Substitutions in an antibody Fv against a DUF6457 protein

The target is a DUF6457 domain-containing protein from Microbacteriaceae.

Target sequence: MTTDAPTPAELDEWVARLAPELGLDAADVPTGRVLDLARDVAHGVARPGAPVSAFVVGLAVGRGLDLDEALARVDALLAERRD

Starting Fv, with VH and VL each numbered sequentially: VH: QVQLVQSGAEVKKPGASVKVSCKASGFTFTSGAYHWVRQAPGQRLEWMGWIYAKFGNKIYDAKFQGRVTITRDTSASTAYMELSSLRSEDTAVYYCARDDDIFGNLEVWGQGTLVTVSS VL: DIVMTQSPDSLAVSLGERATINCKSSQSLLDIYYGINLLAWYQQKPGQPPKLLIYWASTRASGVPDRFSGSGSGTDFTLTISSLQAEDVAVYYCKQNLDGHTFGGGTKVEIK

This is the structural model for those sequences.
Amino acid sequence: MTTDAPTPAELDEWVARLAPELGLDAADVPTGRVLDLARDVAHGVARPGAPVSAFVVGLAVGRGLDLDEALARVDALLAERRD
Amino acid sequence: QVQLVQSGAEVKKPGASVKVSCKASGFTFTSGAYHWVRQAPGQRLEWMGWIYAKFGNKIYDAKFQGRVTITRDTSASTAYMELSSLRSEDTAVYYCARDDDIFGNLEVWGQGTLVTVSS
Amino acid sequence: DIVMTQSPDSLAVSLGERATINCKSSQSLLDIYYGINLLAWYQQKPGQPPKLLIYWASTRASGVPDRFSGSGSGTDFTLTISSLQAEDVAVYYCKQNLDGHTFGGGTKVEIK
């Protein structure tokens, strides 16, 4: 849910331009949570896994999975992987 | 505001263990990885390992595998490094440092903890 | 294991003159997936922890004066202090983190 710092202004500006081009409302893009996911995967798996995991979660959410549920499932896999 | 505060200096005998703490404040503890880096007098910085606070997964440099244990206590916002079977060449300043992105840049550092191992 | 070699071991430069520090890695530090070099520079003054100066080979960290610049790619990297100030007397370390983390041996910069 929360992070220590706000998302970078340049990134927010990019999302504000990108989202409408793809038919999306920028307000619905959970940039901070995606950055948290990226950090979790980079430390738990590998740096290139970050963008791939973000896409997989996005795909699942686009098909109707609740974002909180999707992220909880990723957290569980990462926690289990590093026991 | 944002800081890492380490436990105080330690004097140990060869064969003992030392556990150094690193308390984080001013940021969410679980959103970062905590690294341990030591520096013997007059020597280079030497990376020892890290722990990702959220899940507790950790990686050690091969040089310290078997002697170092890195842990954390999320309720105390604190990371720990324990080094066992101490020798005189383990005399060093031990630093904790935090990264909070995917590229591993160490932006926030603790003040350092001097560990002296004397025979 | 990636070996990091700095040169020179020490460097004496007059106030206001250019200081140049070199760092070589035993293998390329280019992360091919992100197109960035995972090379950073740290400054350490006596009795203090290291301070991040440069990351991704050439990006200045917040609050770092413009006189500090980084360049290079692959295996060869350079830190330049364009006009040395008294407060720049320190040991400078390069660090790779493409595979684990490895610091160079350090370069001590002094006023001539």

All structures and effects described here come from computed models and interface scores, and none was measured in an experiment.

What happens if the starting design takes VH S31I in CDR-H1 and VL L38R in CDR-L1? Result: predicted affinity is far lower. In the starting design, the VH Ser31 backbone hydrogen-bonds to target Arg39, and VL Leu38 packs against target Arg47. The mutant cannot be placed reliably, so its contacts are unknown, though the new arginine may be repelled by Arg47.

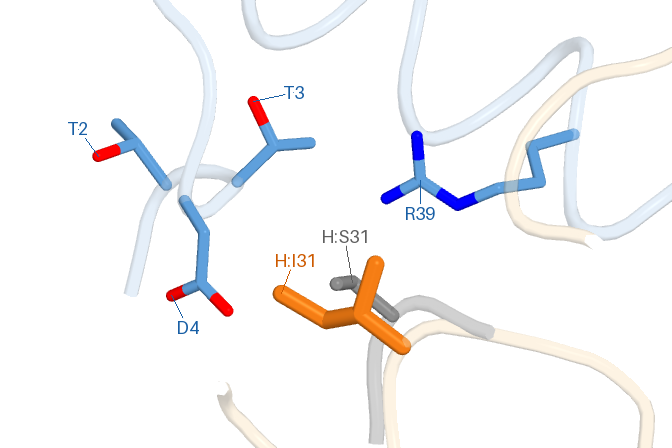
VH S31I with target Asp4 and Arg39; in the close-ups, the old side chain is gray, the new one orange and target residues blue. Here and below, any dashes link polar atoms that lie close in one sampled model; the discussion ignores those that don't recur across predictions.

How does CDR-H2 respond to VH Y52W with VH F55L? Result: the mutant scores far below the starting design. VH Tyr52 lies against target Arg39, Asp40 and His43 and hydrogen-bonds to Asp40, while VH Phe55 covers target Asp40, Asp75, Leu78 and Ala79. Both well-connected rings change at once, and no dependable binding geometry emerges.

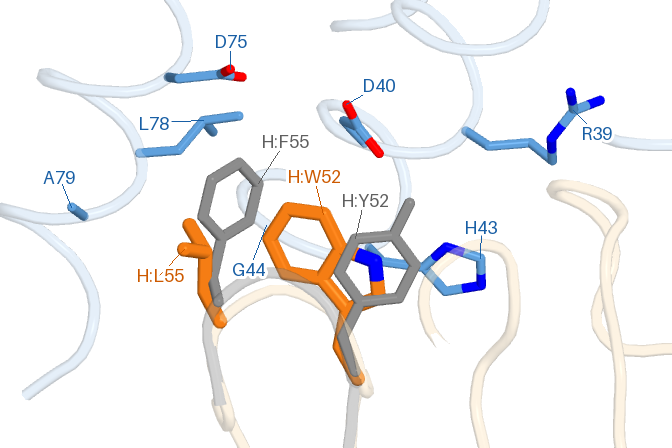
VH Y52W and F55L with target Arg39, Asp40, His43, Asp75, Leu78 and Ala79.

What about two charged residues, VH T28E and VH Y52R? Result: this pair is predicted to bind far worse, with no trustworthy model of the complex. VH Thr28 in CDR-H1 hydrogen-bonds to Asp4, in the target's N-terminal loop. Glutamate could repel that aspartate, and arginine at VH 52 would bring positive charge near target Arg39.

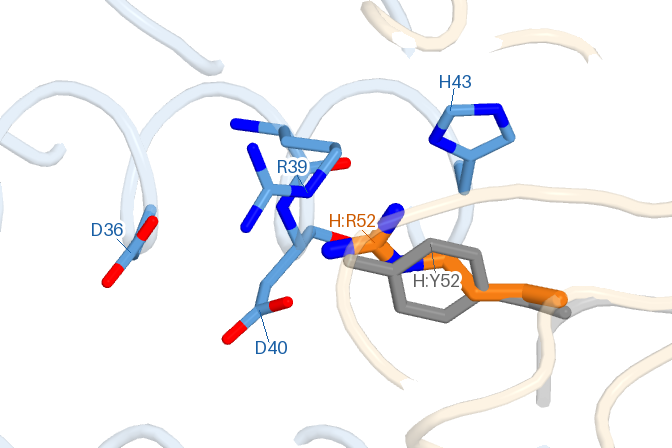
VH Y52R, laid onto the earlier design's pose, with target Arg39, Asp40 and His43.

And if VH Y52R is paired with VL Y33I in CDR-L1? Result: the mutant is far inferior by the score, and its placement is again uncertain. VL Tyr33 originally rests on target Pro48, a favorable ring-on-ring pairing. The shared Y52R is the natural suspect, but it is never tested alone.

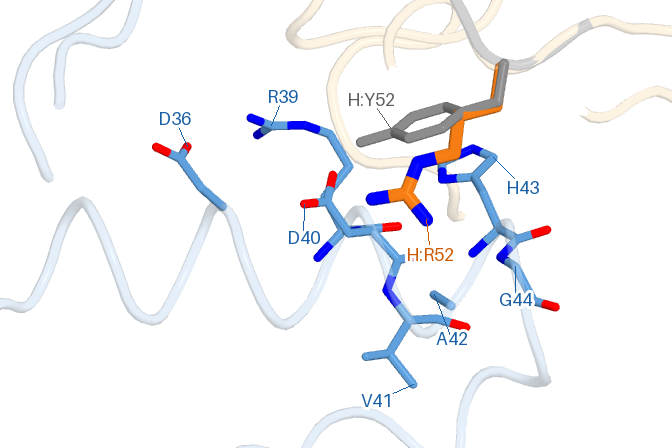
VH Y52R, superimposed on the earlier design's pose, with target Asp36, Arg39, Asp40 and His43.

What do VH S31K and, in CDR-H3, VH D99E do together? Result: predicted affinity is higher, and the mutant becomes the current lead. VH Lys31 trades the serine's backbone bond to target Arg39 for packing and a salt bridge with target Asp36. VH Glu99 keeps the aspartate's hydrogen bond to target His43, while VH Ile102 loses touch with target Ala38. The new charge pair is a plausible source of the gain, though either substitution could contribute.

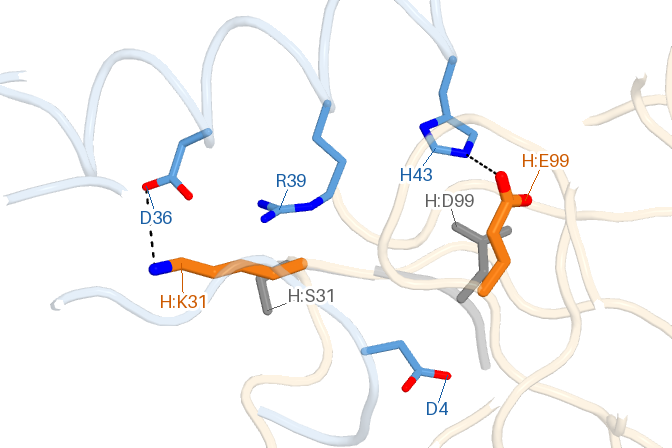
VH S31K and D99E with target Asp4, Asp36, Arg39 and His43.

How does this lead take VH Y52Q with VH D100E in CDR-H3? Result: the mutant scores below it. VH Gln52 packs on target His43 and hydrogen-bonds to the backbone of target Asp40, but lacks the tyrosine's broad coverage. VH Glu100 only grazes target Arg39 and His43, whereas the aspartate's backbone bonded to Arg39. VH Lys31 also stops packing on target Asp36 and sits near the like charge of Arg39.

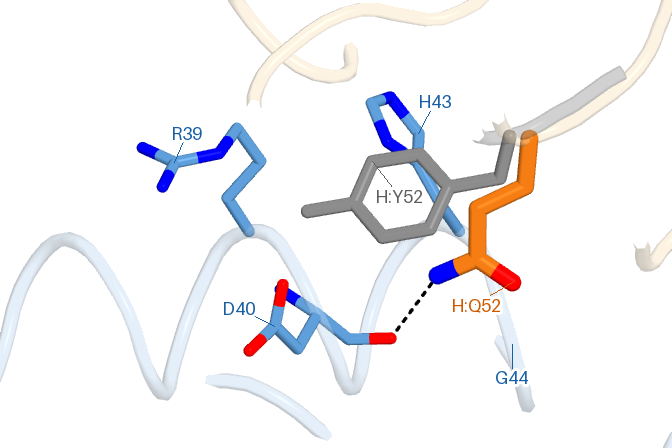
VH Y52Q with target Arg39, Asp40 and His43.

What follows from VH F55L with VL N97R in CDR-L3? Result: the mutant is predicted to bind worse than the current lead. VH Leu55 reaches only target Leu78, giving up Asp40 and Ala79. VL Arg97 replaces a backbone hydrogen bond to target Arg47 with packing that brings like charges together. VL Asp31 gains a salt bridge to Arg47, but VH Ile102 exchanges its backbone bond there for packing. Reduced coverage and repulsion may both matter.

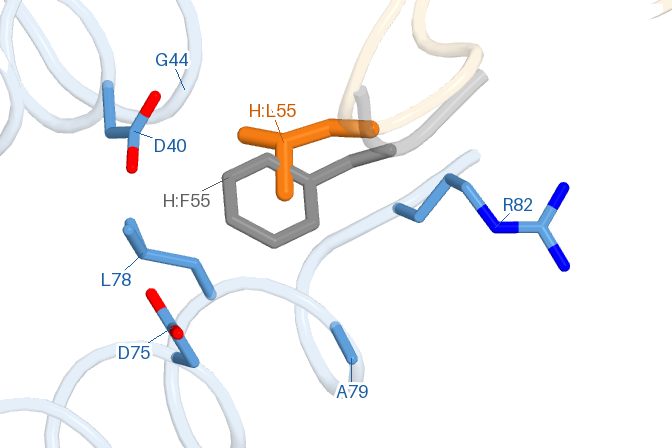
VH F55L with target Asp40, Leu78 and Ala79.

How do VH Y52E and VH K58R, both in CDR-H2, compare with the current lead? Result: predicted affinity is far lower. VH Glu52 retains only the packing on target His43, and its charge probably sits badly near target Asp40. VH Ala33 and Asn57 lose their hold on His43 too. VH Arg58 merely brushes target Asp83, and a new salt bridge from VH Arg98 to target Asp4 does not rescue the mutant.

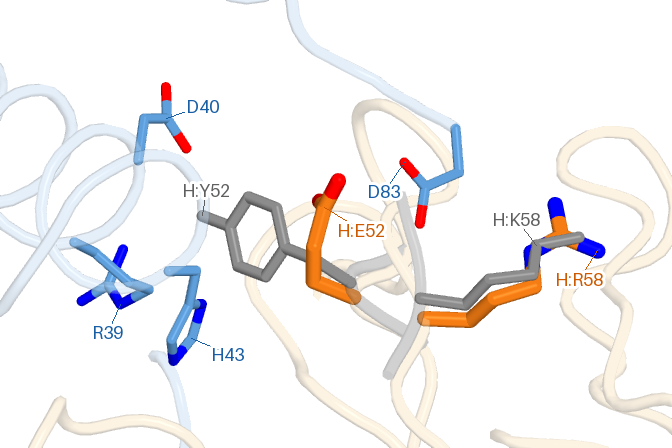
VH Y52E and K58R with target Arg39, Asp40, His43 and Asp83.

What if CDR-H3 takes VH D100P and VH F103W? Result: the mutant is superior by the score, and both substitutions enter the current lead. VH Pro100 preserves the backbone hydrogen bond to target Arg39, so that bond needs no acidic side chain. VH Trp103 packs on target Arg47 as the phenylalanine did, now joined by VH Ile102, although backbone bonds to Arg47 from VH 103 and VL Asn97 disappear. Proline may stiffen the loop, and the larger ring may suit arginine's flat charged group.

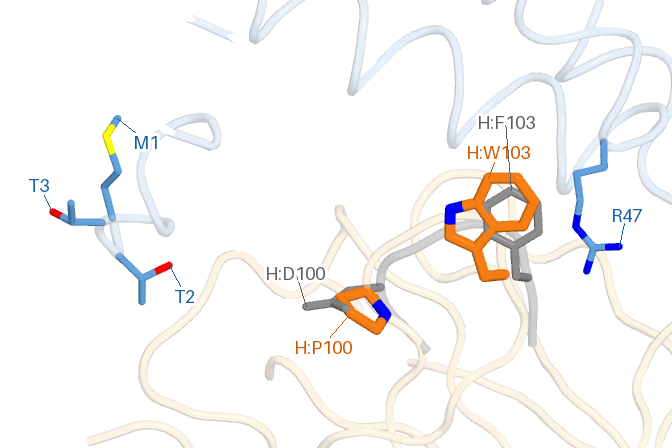
VH D100P and F103W with target Thr2, Thr3 and Arg47.

What is the effect of VL I36K in CDR-L1 with VL N97Q? Result: this mutant is predicted to bind better and takes over as the current lead. VL Gln97 makes a backbone hydrogen bond to target Arg47, which the asparagine had come to touch only lightly. VH Trp103 gains one too, VH Gly26 bonds backbone to backbone with target Thr3, and VH Ile102 stops packing on Arg47. VL 36 has no stable target contact before or after, so any part it plays is probably indirect.

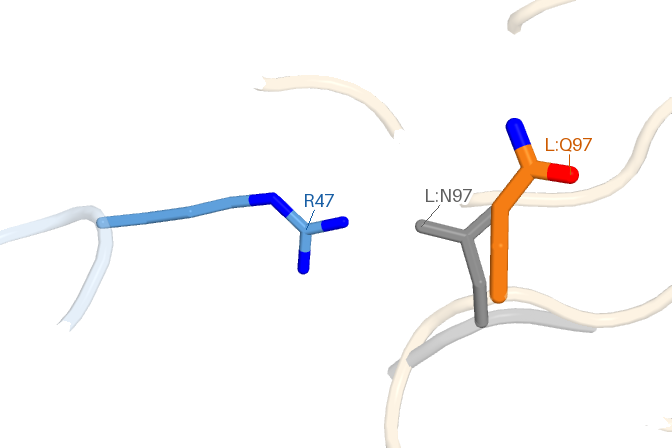
VL N97Q with target Arg47.

What comes of VH G32A in CDR-H1 with VL T59R in CDR-L2? Result: the mutant scores about level with the current lead, which is kept. Glycine and alanine alike only skim target Arg39, and neither residue at VL 59 engages the target consistently.

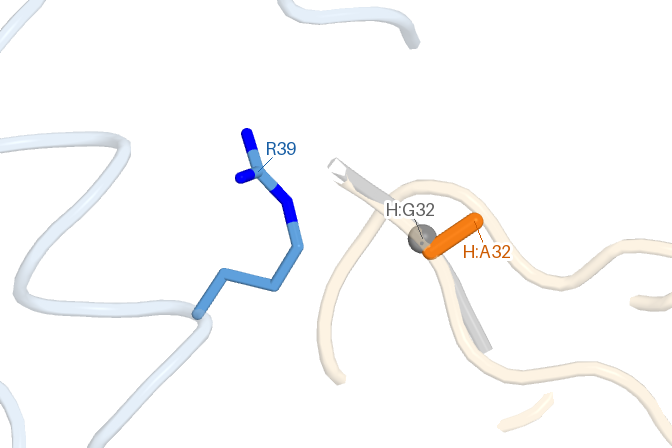
VH G32A with target Arg39.

How about VH T28R with VH E99L? Result: the mutant is far inferior by the score and yields no reliable complex. In the lead, VH Thr28 hydrogen-bonds to target Thr2 and Asp4, and VH Glu99 packs on and hydrogen-bonds to target His43. Leucine's side chain cannot form such a bond, and arginine, despite complementing Asp4 in charge, may be too long to stand in for threonine.

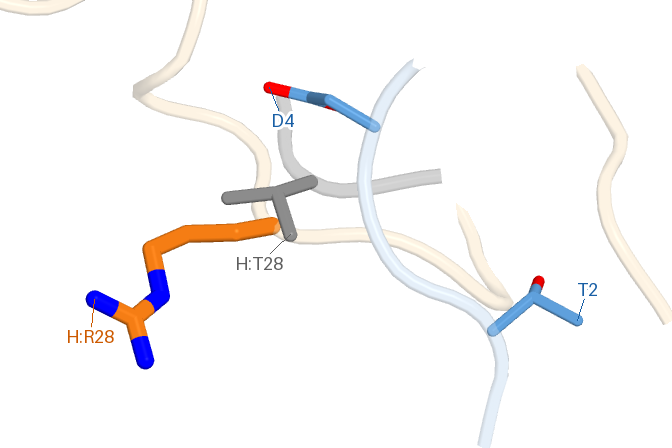
VH T28R with target Thr2 and Asp4.

What does VH Y52E do alongside VH G56A in CDR-H2? Result: the pair scores far below the current lead. VH 56 makes no lasting target contact with either residue. VH Glu52 again keeps only target His43, and VH Ala33 and Asn57 again let go of that histidine, although the VH Asp101 backbone now bonds to it. Seeing the same losses with a different partner points toward Y52E.

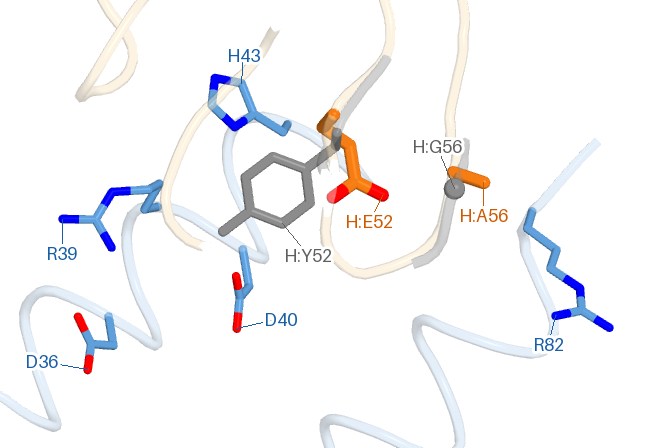
VH Y52E and G56A with target Arg39, Asp40, His43 and Arg82.

And VH G32A combined with VL G100L in CDR-L3? Result: predicted affinity is essentially unchanged, and neither substitution is adopted. VH Ala32 remains at the fringe of target Arg39, and VL 100 has no regular target contact in either form. VH Ile102 picks up packing on Arg39, with no evident benefit.

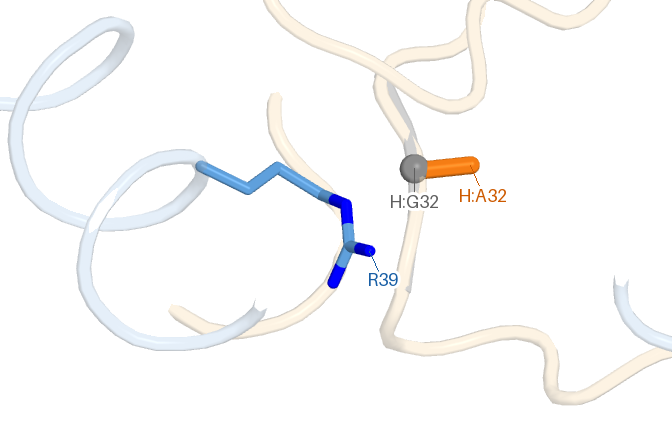
VH G32A with target Arg39.

What happens when VH K31S and VH W103F restore two starting residues? Result: the mutant is predicted to bind worse. VH Ser31 regains its backbone bond to target Arg39 but forfeits the lysine's salt bridges, which in this lead reach both target Asp4 and Asp36. VH Phe103 keeps the same contacts with target Arg47 as tryptophan. That suggests the lysine matters more, although both residues change and other contacts fade, including VH Gly26 with target Thr3 and VL Tyr34 with target Pro48.

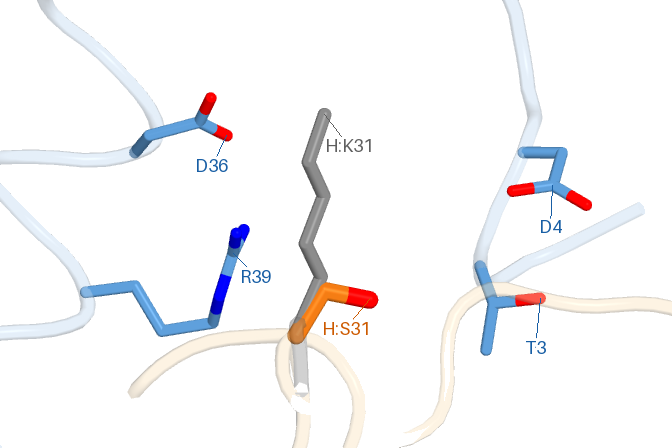
VH K31S with target Asp4, Asp36 and Arg39.

How do VH G56S and, in CDR-H3, VH I102K fare? Result: the mutant is inferior by the score. VH Ser56, like glycine, has no persistent target contact. VH Lys102 keeps the isoleucine's packing on target Ala42 and its backbone bond to target Arg47, and adds packing on target Ala50. The contacts do not explain the drop, though a positive charge among alanines and arginines may be costly.

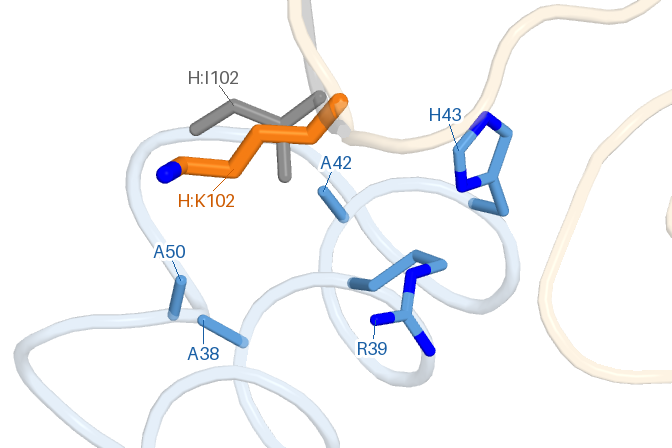
VH I102K with target Ala38, Arg39, Ala42 and Ala50.

What does VH Y52W give with VL Q97E? Result: predicted affinity is far lower than the current lead's. VL Glu97 retains the backbone bond to target Arg47. VH Trp52 still packs on target Arg39, Asp40 and His43, but loses the tyrosine's hydrogen bonding to Asp40. VH Pro100 also loses its bond to Arg39, and VH Lys31 lies close to that like charge. An aromatic ring alone therefore seems insufficient at VH 52.

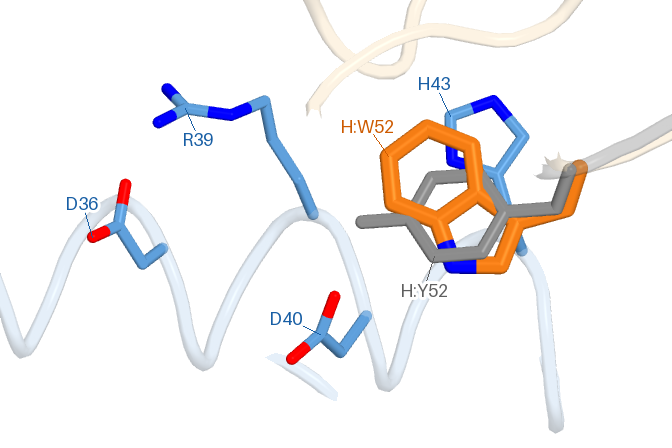
VH Y52W with target Arg39, Asp40 and His43.

The best design overall carries VH S31K, D99E, D100P and F103W with VL I36K and N97Q. It scores far above the starting design, and its interface is modelled with confidence.

Its sequence: VH: QVQLVQSGAEVKKPGASVKVSCKASGFTFTKGAYHWVRQAPGQRLEWMGWIYAKFGNKIYDAKFQGRVTITRDTSASTAYMELSSLRSEDTAVYYCAREPDIWGNLEVWGQGTLVTVSS VL: DIVMTQSPDSLAVSLGERATINCKSSQSLLDIYYGKNLLAWYQQKPGQPPKLLIYWASTRASGVPDRFSGSGSGTDFTLTISSLQAEDVAVYYCKQQLDGHTFGGGTKVEIK

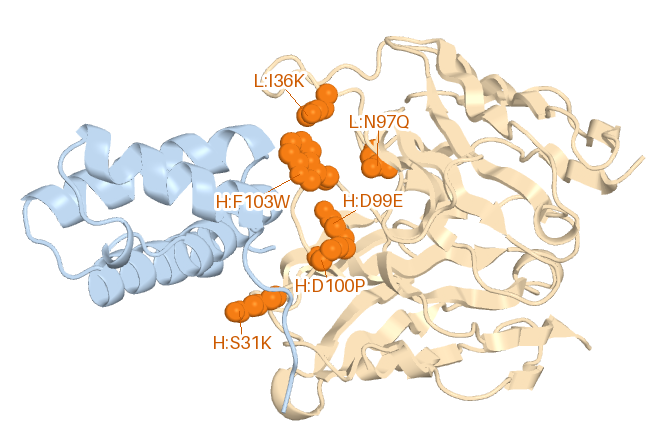
The whole final complex, with the target pale blue, the binder pale orange and side chains that differ from the start as orange spheres.

What, then, does this target want from a binder? Around its helical residues Arg39, Asp40 and His43, the predictions favor tyrosine at VH 52, which combines broad packing with hydrogen bonding. Every mutant replacing it scores lower, though each also carries another substitution. Nearby they favor a broad ring at VH Phe55, reaching target Leu78 and Ala79, and a hydrogen-bond acceptor for His43 at VH Glu99. The target's acidic residues are met by lysines, VH Lys31 for Asp4 and Asp36 and the unvaried VH Lys54 for Asp40 and Asp75, while the small, polar VH Thr28 holds its N-terminal loop.

Around target Arg47 and Pro48, the predictions favor aromatic packing from VH Trp103 and VL Tyr33 and Tyr34, supported by backbone hydrogen bonds from VH Ile102, VH Trp103 and VL Gln97. Proline suits VH 100, where the backbone makes the contact. The patterns to avoid, as inferred from paired substitutions, are positive charge close to target Arg47 (VL 38, VL 97 and VH 102), long charged side chains at VH 28 and any replacement of VH Tyr52. The changes tried at VH 32, VL 59 and VL 100 make little predicted difference.